The target was the bacterial flagellar assembly factor FliW.

Target sequence: MMVKIETTRFGTLEVTEDKIISMPSGMIGFGEYKRFIIIQHNADSPFFWYQAVDEPGLAFVLTNPNYFMPEYQAPPSVVKRETGWEGDLADSEELELYVTVRIPPDDPENMTANLIGPIVVNNKTMEAVQLVIAKSKYSHRHKILKKE

Starting binder: GLTEKQKEDLGDYIYLILLLLKDDDERIVKIEVELLKEGKYSVLVFVTEYAQNINTGKITIRYFHVKAVYNEKGEAITVGVLQLPN

The predicted pose of the binder on its target:
Amino acid sequence: MMVKIETTRFGTLEVTEDKIISMPSGMIGFGEYKRFIIIQHNADSPFFWYQAVDEPGLAFVLTNPNYFMPEYQAPPSVVKRETGWEGDLADSEELELYVTVRIPPDDPENMTANLIGPIVVNNKTMEAVQLVIAKSKYSHRHKILKKE
Amino acid sequence: GLTEKQKEDLGDYIYLILLLLKDDDERIVKIEVELLKEGKYSVLVFVTEYAQNINTGKITIRYFHVKAVYNEKGEAITVGVLQLPN
């Protein structure tokens, strides 16, 4: 079933219903927006737009941390506590992770990812939650491009 | 209010957003950021982008709202862009 989604930056998009992600609690600070789609910026880009379905102007820039830190994991106990998802949450193959990124304009080699506020998407249910990971070694300014 | 470091970090988030939105034949020549609203753990800013077409030299000006939310340590958790309709 195709759904039309209005966006300020991409016009009207048509997607199948199974691409719509449900976020019952929304993004932190944006809790009234509960339905999202992920749009790759372009075919060669590591960046994605996380577009609100119900607000055409609202989006977030994300990347998949697996590109630079394949061992990165949302702790299963935090995921279960925040979502109540059942089953084997330790098997993260069905969970996709996304994080925000910043780039200093005069020093792009110091690009960093924010590892303390990931979005966790359950690919079976198409539900997502944004976590706040406290009391961990993860940084809100993790360098993506390592210097020698 | 935001620390100087938080202002720099917000600027860096805004810069990436604008890089992904600009046309391929443009370069960003100026970004202005104006505080619209400040909460205990959040800020809303008005962003003006000046982009120059590299072939014609024409300047295009674009406007955005950006909202950032922080934890109690001042670390950014969420940065969202609200592109304003024309």
């Amino acid at each position: 079933m195709m759904v039309k989604i209005e966006t300020t930056r991409f016009g009207t998009l048509e997607v199948t219903e199974d691409k719509i992600i449900s976020m019952p609690s929304g993004m932190i600070g944006f809790g009234e927006y509960k339905r999202f789609i992920i749009i790759q910026h372009n075919a060669d880009s590591p960046f994605f737009w996380y577009q609100a379905v119900d607000e055409p102007g609202l989006a977030f820039v994300l990347t998949n941390p697996n590109y630079f830190m394949p061992e990165y994991q949302a702790p299963p106990s935090v995921v279960k506590r925040e979502t109540g998802w059942e089953g084997d949450l330790a098997d993260s193959e069905e969970l996709e992770l996304y994080v925000t990124v910043r780039i200093p304009p005069d020093d792009p080699e110091n690009m960093t990812a924010n590892l303390i506020g990931p979005i966790v998407v359950n690919n079976k249910t198409m539900e997502a939650v944004q976590l706040v990971i406290a009391k961990s070694k993860y940084s809100h300014r993790h360098k993506i491009l390592k210097k020698e | 209010g935001l620390t100087e470091k938080q202002k720099e970090d917000l600027g860096d988030y805004i810069y990436l957003i604008l890089l992904l939105l600009k046309d391929d034949d443009e370069r960003i020549v100026k970004i202005e950021v104006e505080l619209l609203k400040e909460g205990k753990y959040s800020v809303l800013v008005f962003v003006t982008e000046y982009a120059q077409n590299i072939n014609t030299g024409k300047i295009t000006i674009r406007y955005f709202h950006v909202k950032a939310v922080y934890n109690e340590k001042g670390e950014a958790i969420t940065v969202g862009v609200l592109q304003l309709p024309n």

All structures and binding changes described here were predicted by a computational model, and none was measured.

## Variant 1: K5E, G39E

In the binder's first helix, K5 lay against FliW R141, putting two positive charges together. Binder G39, in the first strand, had no stable contact with the target. With both mutated to glutamate, computed binding went up, and this variant became the current lead.

E5 formed a salt bridge with FliW R141, while E39 stayed out of contact. Turning repulsion into attraction was the likely benefit, although the mutations were not tested separately.

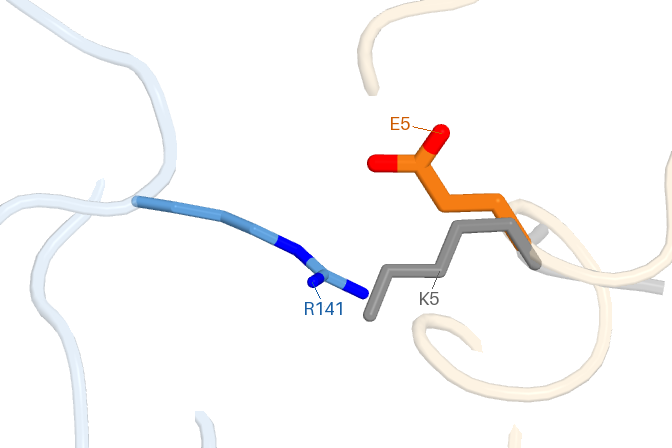
K5E beside FliW R141, with the old side chain in gray, the new one in orange and target residues in blue. The close-ups each come from a single predicted structure, whose polar contacts are dashed; the text goes by what most predictions agree on, which may be fewer bonds.

## Variant 2: L16F, E75H, T78F

Binder L16 sat among FliW's hydrophobic F47, V61, V101 and I103, and loop residue E75 touched target I116 and H140. T78, in the binder's fourth strand, rested on FliW M27, F30 and F60 and hydrogen-bonded to target Q130 and the I28 backbone. The modelled interaction got much weaker.

The binder could not be placed reliably. Phenylalanine may have been too bulky at 16 or 78, but no single mutation could be blamed.

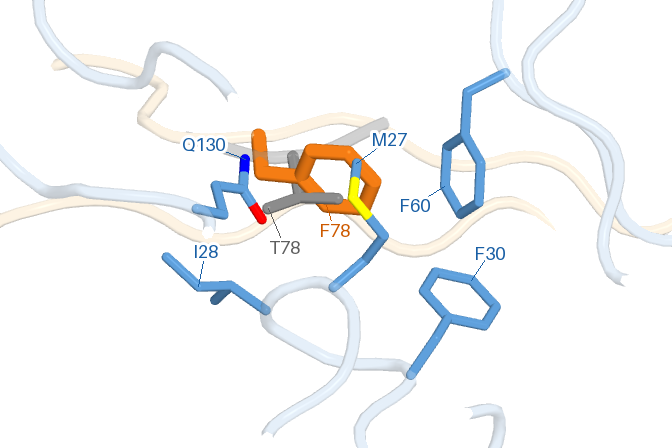
T78F with FliW M27, I28, F30, F60 and Q130.

## Variant 3: Y15R, L82K

On the binder's helix, Y15 covered FliW I103 and P105, while L82 on the fourth strand lay against target E55, G57 and L58. By the score, this variant was far inferior to the current lead.

R15 kept only FliW P105, and K82 retained leucine's neighbours without forming a salt bridge to target E55. Contacts with FliW I28, F47 and N114 also disappeared. Placing charges against nonpolar groups may have unsettled the wider interface.

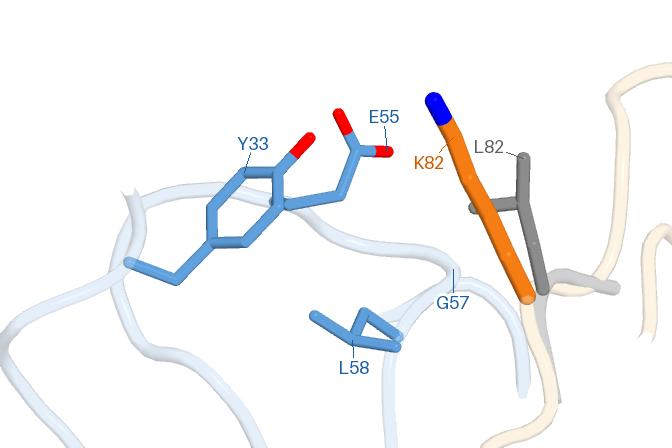
L82K with FliW Y33, E55, G57 and L58.

## Variant 4: E5D, N71F, V81F

Binder E5 held the salt bridge to FliW R141, loop residue N71 grazed target I116, and V81 paired its backbone with that of target A59. Computed binding went down.

F71 reached FliW V132, and F81 added packing against target W49 and A59. However, the shorter D5 hardly reached FliW R141, and contacts with target I28 and N114 were lost elsewhere. The added aromatic surface apparently did not repay these losses.

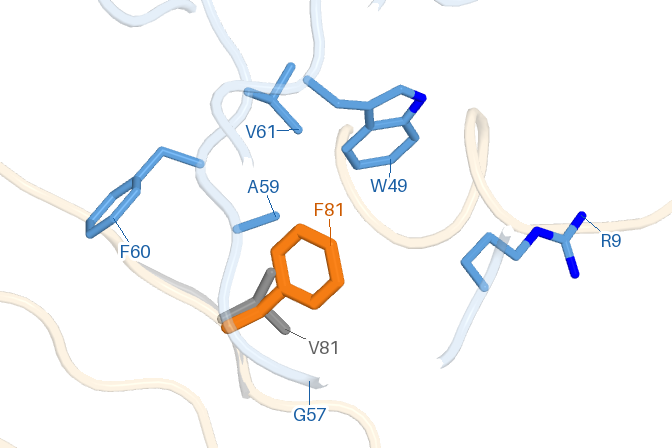
V81F among FliW residues including R9, W49 and A59.

## Variant 5: Y13E, T78L

Binder Y13 lay against FliW V101 and R102 and hydrogen-bonded to target N114. T78 combined hydrophobic packing with its hydrogen bonds to FliW I28 and Q130. Mutating both made the modelled interaction far weaker.

No dependable binding arrangement emerged. Glutamate removed an aromatic ring and leucine removed a hydrogen-bonding hydroxyl, so either could have cost the binder an anchor.

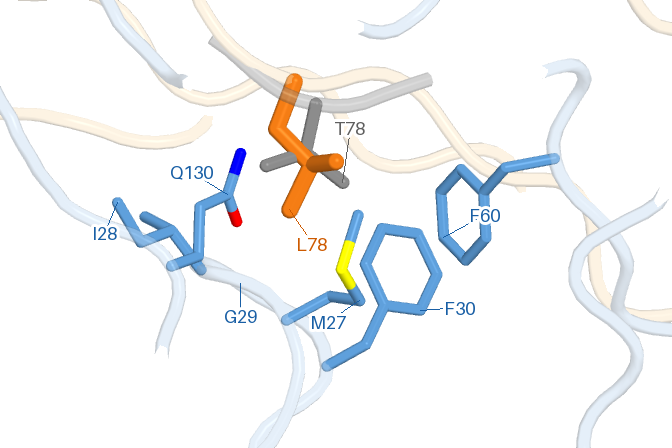
T78L with FliW M27, I28, G29, F30, F60 and Q130.

## Variant 6: Y13W, V69W

Tryptophan replaced both Y13, which touched FliW V101, R102 and N114, and V69, which met target I28 from the binder's third strand. Computed binding went down sharply.

W13 kept only FliW R102, while W69 spread across target I28, G29 and F30. Binder I77 lost its contacts with FliW I28 and Q130, and T78 lost target M27. Despite new helix contacts elsewhere, the larger rings seemed to have disturbed the fourth strand.

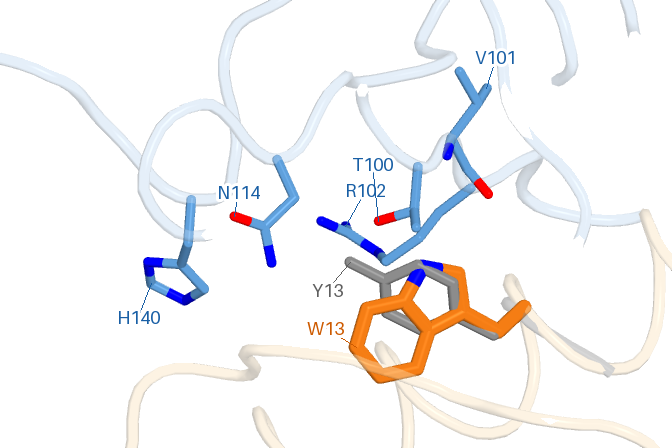
Y13W with FliW T100, V101, R102, N114 and H140.

## Variant 7: L21A, I28L, V81A

Binder L21 rested on FliW R9 and W49. The binder's own I28 had no lasting target contact, and V81 made a backbone hydrogen bond to FliW A59. The variant was superior by the score, so all three mutations entered the current lead.

A21 still touched FliW W49 and bonded through its backbone to target R9. A81 preserved the backbone pairing, L28 remained out of contact, and binder D12 gained a backbone bond to FliW I103. A smaller residue at 21 may have let the helix settle better, though its contribution was not isolated.

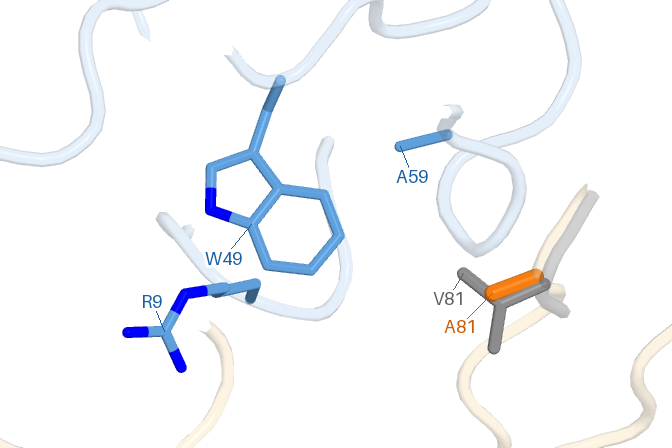
V81A with FliW R9, W49 and A59.

## Variant 8: K67S, V79L

From the binder's third strand, K67 lay along FliW F30 and hydrogen-bonded to the target's G29 backbone. Binder V79 only brushed FliW F60. The modelled interaction became much weaker than the current lead's.

S67 still touched FliW F30 but lost the hydrogen bond, and L79 met target R102. The helix gained polar contacts near its start, while Y13 and L16 lost part of their packing. Both the shortened side chain at 67 and a shifted helix were plausible causes.

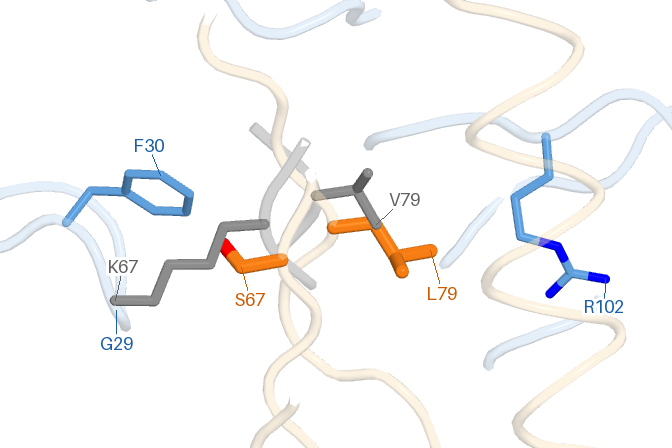
K67S and V79L with FliW G29, F30 and R102.

## Variant 9: D12Y, Y13H, L20T

Binder D12 lay along FliW R102, I103 and P104, forming a salt bridge with the arginine. Y13 touched target V101, R102 and N114. L20 nestled against FliW H41, F47, W49 and V61, its backbone bonded to target R9 and H41. This variant was far inferior by the score.

Y12 scarcely reached FliW R102, H13 kept only that residue, and T20 kept only target W49. Binder L16 also lost packing, suggesting that the helix had loosened along much of its length.

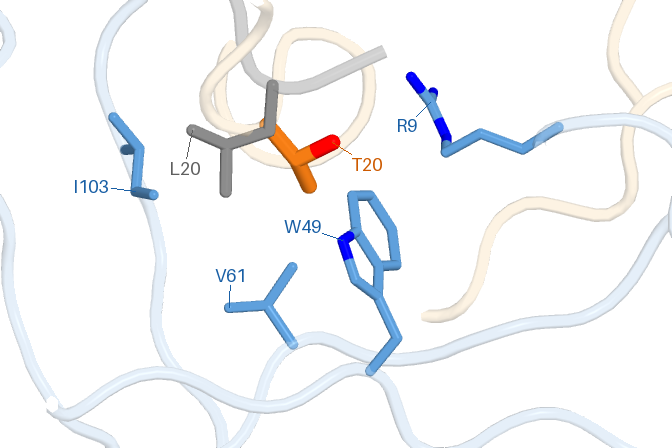
L20T with FliW R9, W49, V61 and I103, the previous binder overlaid on the new pose.

## Variant 10: E5D, Y13F

Binder E5 was paired with FliW R141, and Y13 hydrogen-bonded to target N114 while touching target V101 and R102. Computed binding went down a long way.

D5 exchanged the salt bridge for a backbone hydrogen bond. F13 kept its packing but lost the bond to FliW N114, and D12 lost its backbone bond to target I103. Since E5D had accompanied a smaller drop in variant 4, the missing tyrosine hydroxyl was a reasonable suspect, though the backgrounds differed.

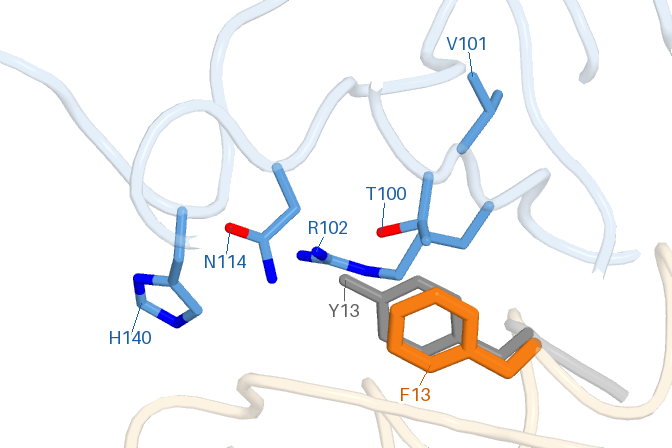
Y13F with FliW T100, V101, R102, N114 and H140.

## Variant 11: L16R, L82K

Binder L16 occupied the patch formed by FliW F47, V61, V101 and I103, and L82 touched target E55, G57 and L58. The result was a far weaker modelled interaction.

R16 found no stable partner, and E5 lost its salt bridge. The hydrophobic patch probably could not accommodate a charge. K82 again kept its neighbours, but its presence in two large drops left it under suspicion too.

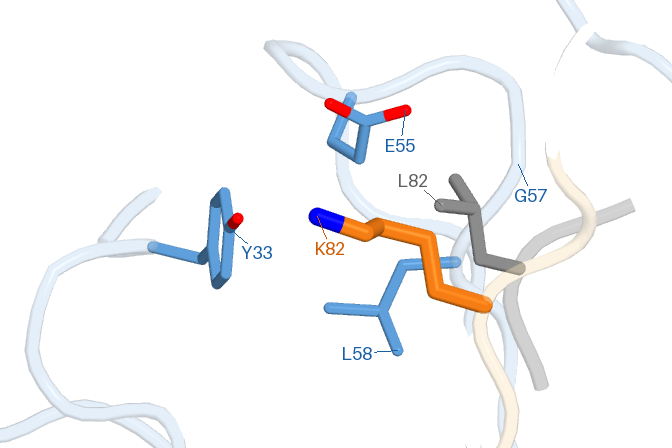
L82K beside FliW Y33, E55, G57 and L58.

## Variant 12: Y15K, I77V

Binder Y15 covered FliW I103 and P105. I77 fitted among target I28, I116 and V132, with a backbone hydrogen bond to target Q130. Computed binding went down steeply.

K15 only skimmed FliW I103, P105 and D106, and V77 kept the backbone bond without the packing. Valine, one carbon smaller, may have underfilled that site, although lysine at 15 could also have contributed.

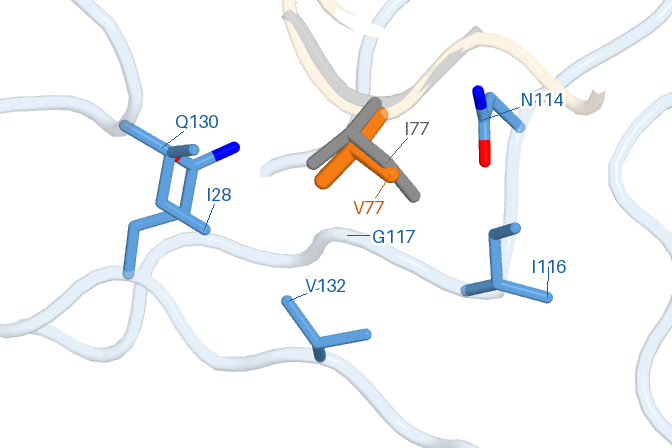
I77V among FliW residues including I28, I116, Q130 and V132.

## Variant 13: A76T

In the loop before the binder's fourth strand, A76 hydrogen-bonded through its backbone to FliW N114. The modelled interaction got stronger, and A76T joined the current lead.

T76 made the same bond, so its own contacts did not explain the gain. Elsewhere, E5 gained a hydrogen bond to FliW H140 and binder E8 a salt bridge to target R141, while D12 lost its backbone bond to target I103. Threonine may have acted indirectly, through the shape of the loop.

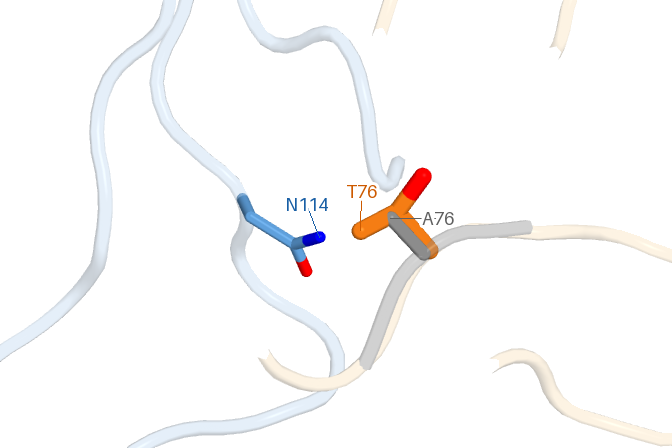
A76T beside FliW N114.

## Variant 14: Y15I

Binder Y15, lying over FliW I103 and P105, became isoleucine. Computed binding stayed about level, and the current lead was retained.

I15 touched only FliW P105. The E5 salt bridge and Y13's contacts with target T100 and N114 also disappeared, so none seemed indispensable here. Arginine had likewise kept FliW P105, suggesting that variant 3 suffered from its added charges more than from losing the ring.

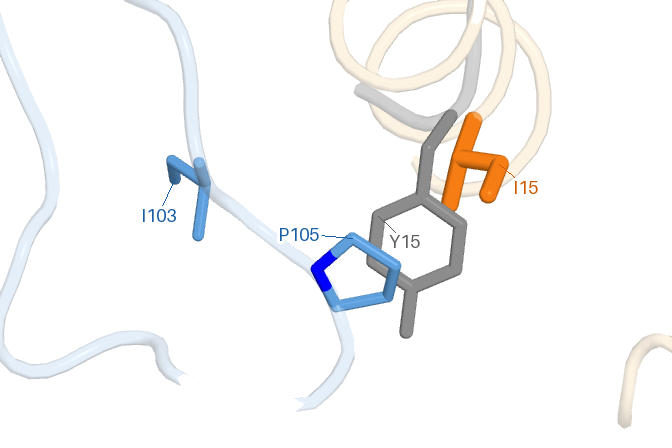
Y15I with FliW I103 and P105.

## Variant 15: R27E, A81V

Binder R27 had no persistent target contact, and A81 paired with the backbone of FliW A59. By the score, the variant roughly matched the current lead, which stayed in place.

E27 found no partner, and V81 kept the backbone bond. Either small side chain appeared acceptable at 81, pointing to L21A or I28L as the likelier source of the gain in variant 7.

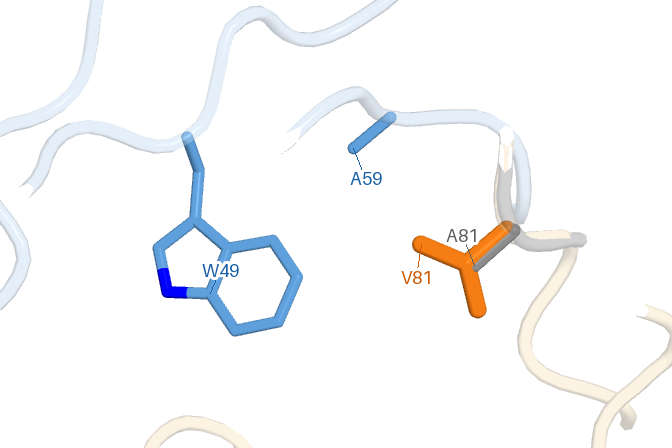
A81V with FliW W49 and A59.

## Variant 16: E8W, D9Y, Q83W

Binder E8 formed a salt bridge with FliW R141, and D9 with both target R102 and R141. Q83 touched FliW T8 and hydrogen-bonded to target R9 and the G57 backbone. The modelled interaction got far weaker.

W8 lost contact, and Y9 met both arginines without a charge to pair with them. W83 lay against FliW T8, R9 and W49 and kept the backbone bond. Removing two acids beside these arginines probably outweighed the new packing.

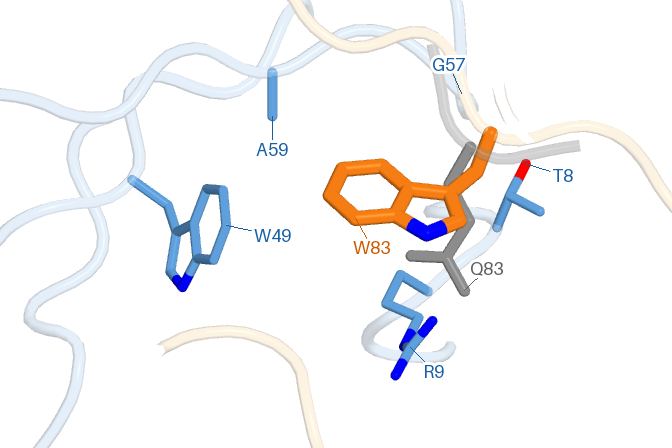
Q83W with FliW T8, R9, W49, G57 and A59.

## Variant 17: E75Y

The binder's loop residue E75 rested against FliW I116 and H140. Its tyrosine variant was inferior by the score.

Y75 had the same neighbours. Binder Y13 switched its hydrogen bond from FliW N114 to T100, and binder I17 reached target W49. These contacts did not clearly explain the drop, though lost negative charge or added bulk might have mattered.

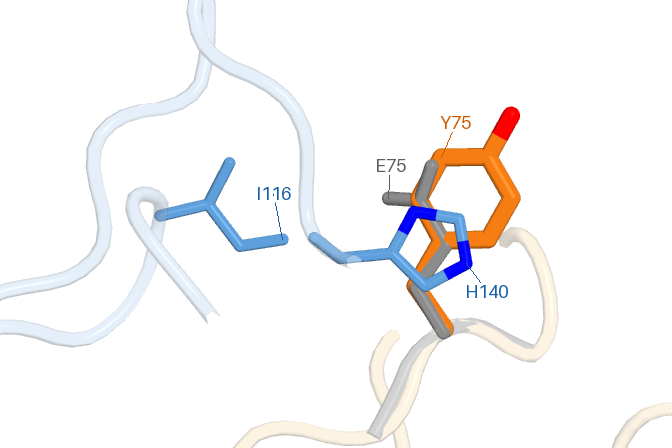
E75Y with FliW I116 and H140.

## Variant 18: E8K

This mutation reversed the charge of binder E8, a salt-bridge partner of FliW R141. Computed binding was essentially unchanged, and the mutation was not kept.

K8 paired with FliW D106 instead, while E5 lost its hydrogen bond to target H140. Position 8 seemed to tolerate either charge because each had a partner within reach.

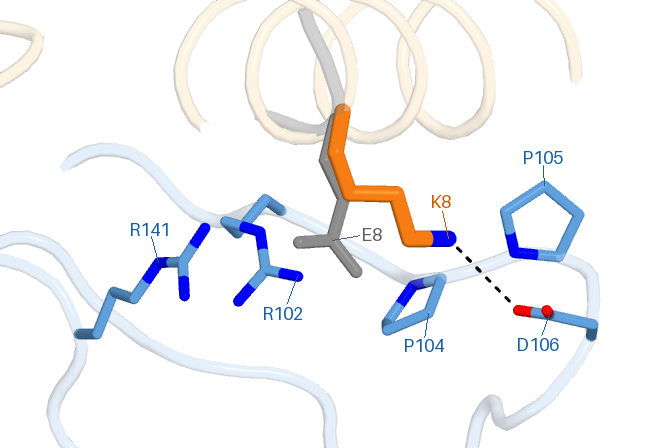
E8K among FliW residues including R102, D106 and R141.

## What the predictions favor

The best design was variant 13, carrying K5E, L21A, I28L, G39E, A76T and V81A. It was far superior to the starting binder by the score, and its interface was predicted with confidence.

Final binder: GLTEEQKEDLGDYIYLILLLAKDDDERLVKIEVELLKEEKYSVLVFVTEYAQNINTGKITIRYFHVKAVYNEKGETITVGALQLPN

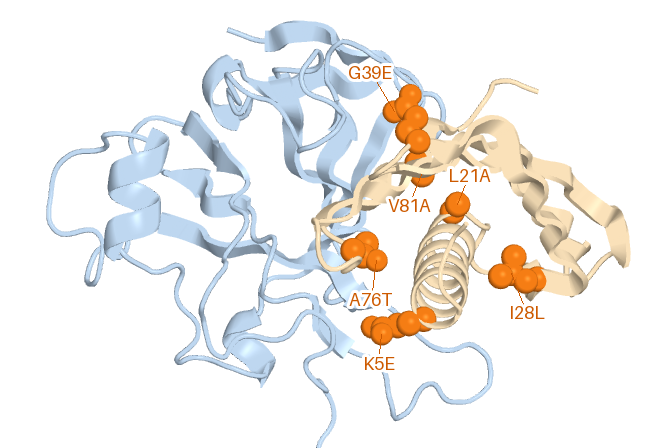
The final complex, with FliW in pale blue, the binder in pale orange and side chains that differ from the start as orange spheres.

Along the binder's helix, the predictions favored acids facing FliW R102 and R141: glutamate at 5 and aspartate at 9 and 12. They also favored tyrosine at 13 and leucines at 16 and 20, against the target's hydrophobic patch around F47 and V61. Alanine at 21 was part of a favorable combination.

On the binder's strands and loop, the preferred set was K67 reaching the target backbone, a compact V69, E75, T76, a space-filling I77, a small hydrogen-bonding T78 and a nonpolar L82. Backbone bonds from 81 and 83 joined the fourth strand to FliW A59 and G57. Single mutations supported the choices at 75 and 76, while the others rested on combined mutations and were less certain.

There was room for either charge at 8, isoleucine at 15 and valine at 81. The changes to avoid, by these predictions, were placing charges on hydrophobic contacts, stripping several acids from the helix, and putting large aromatic rings where smaller residues already fitted.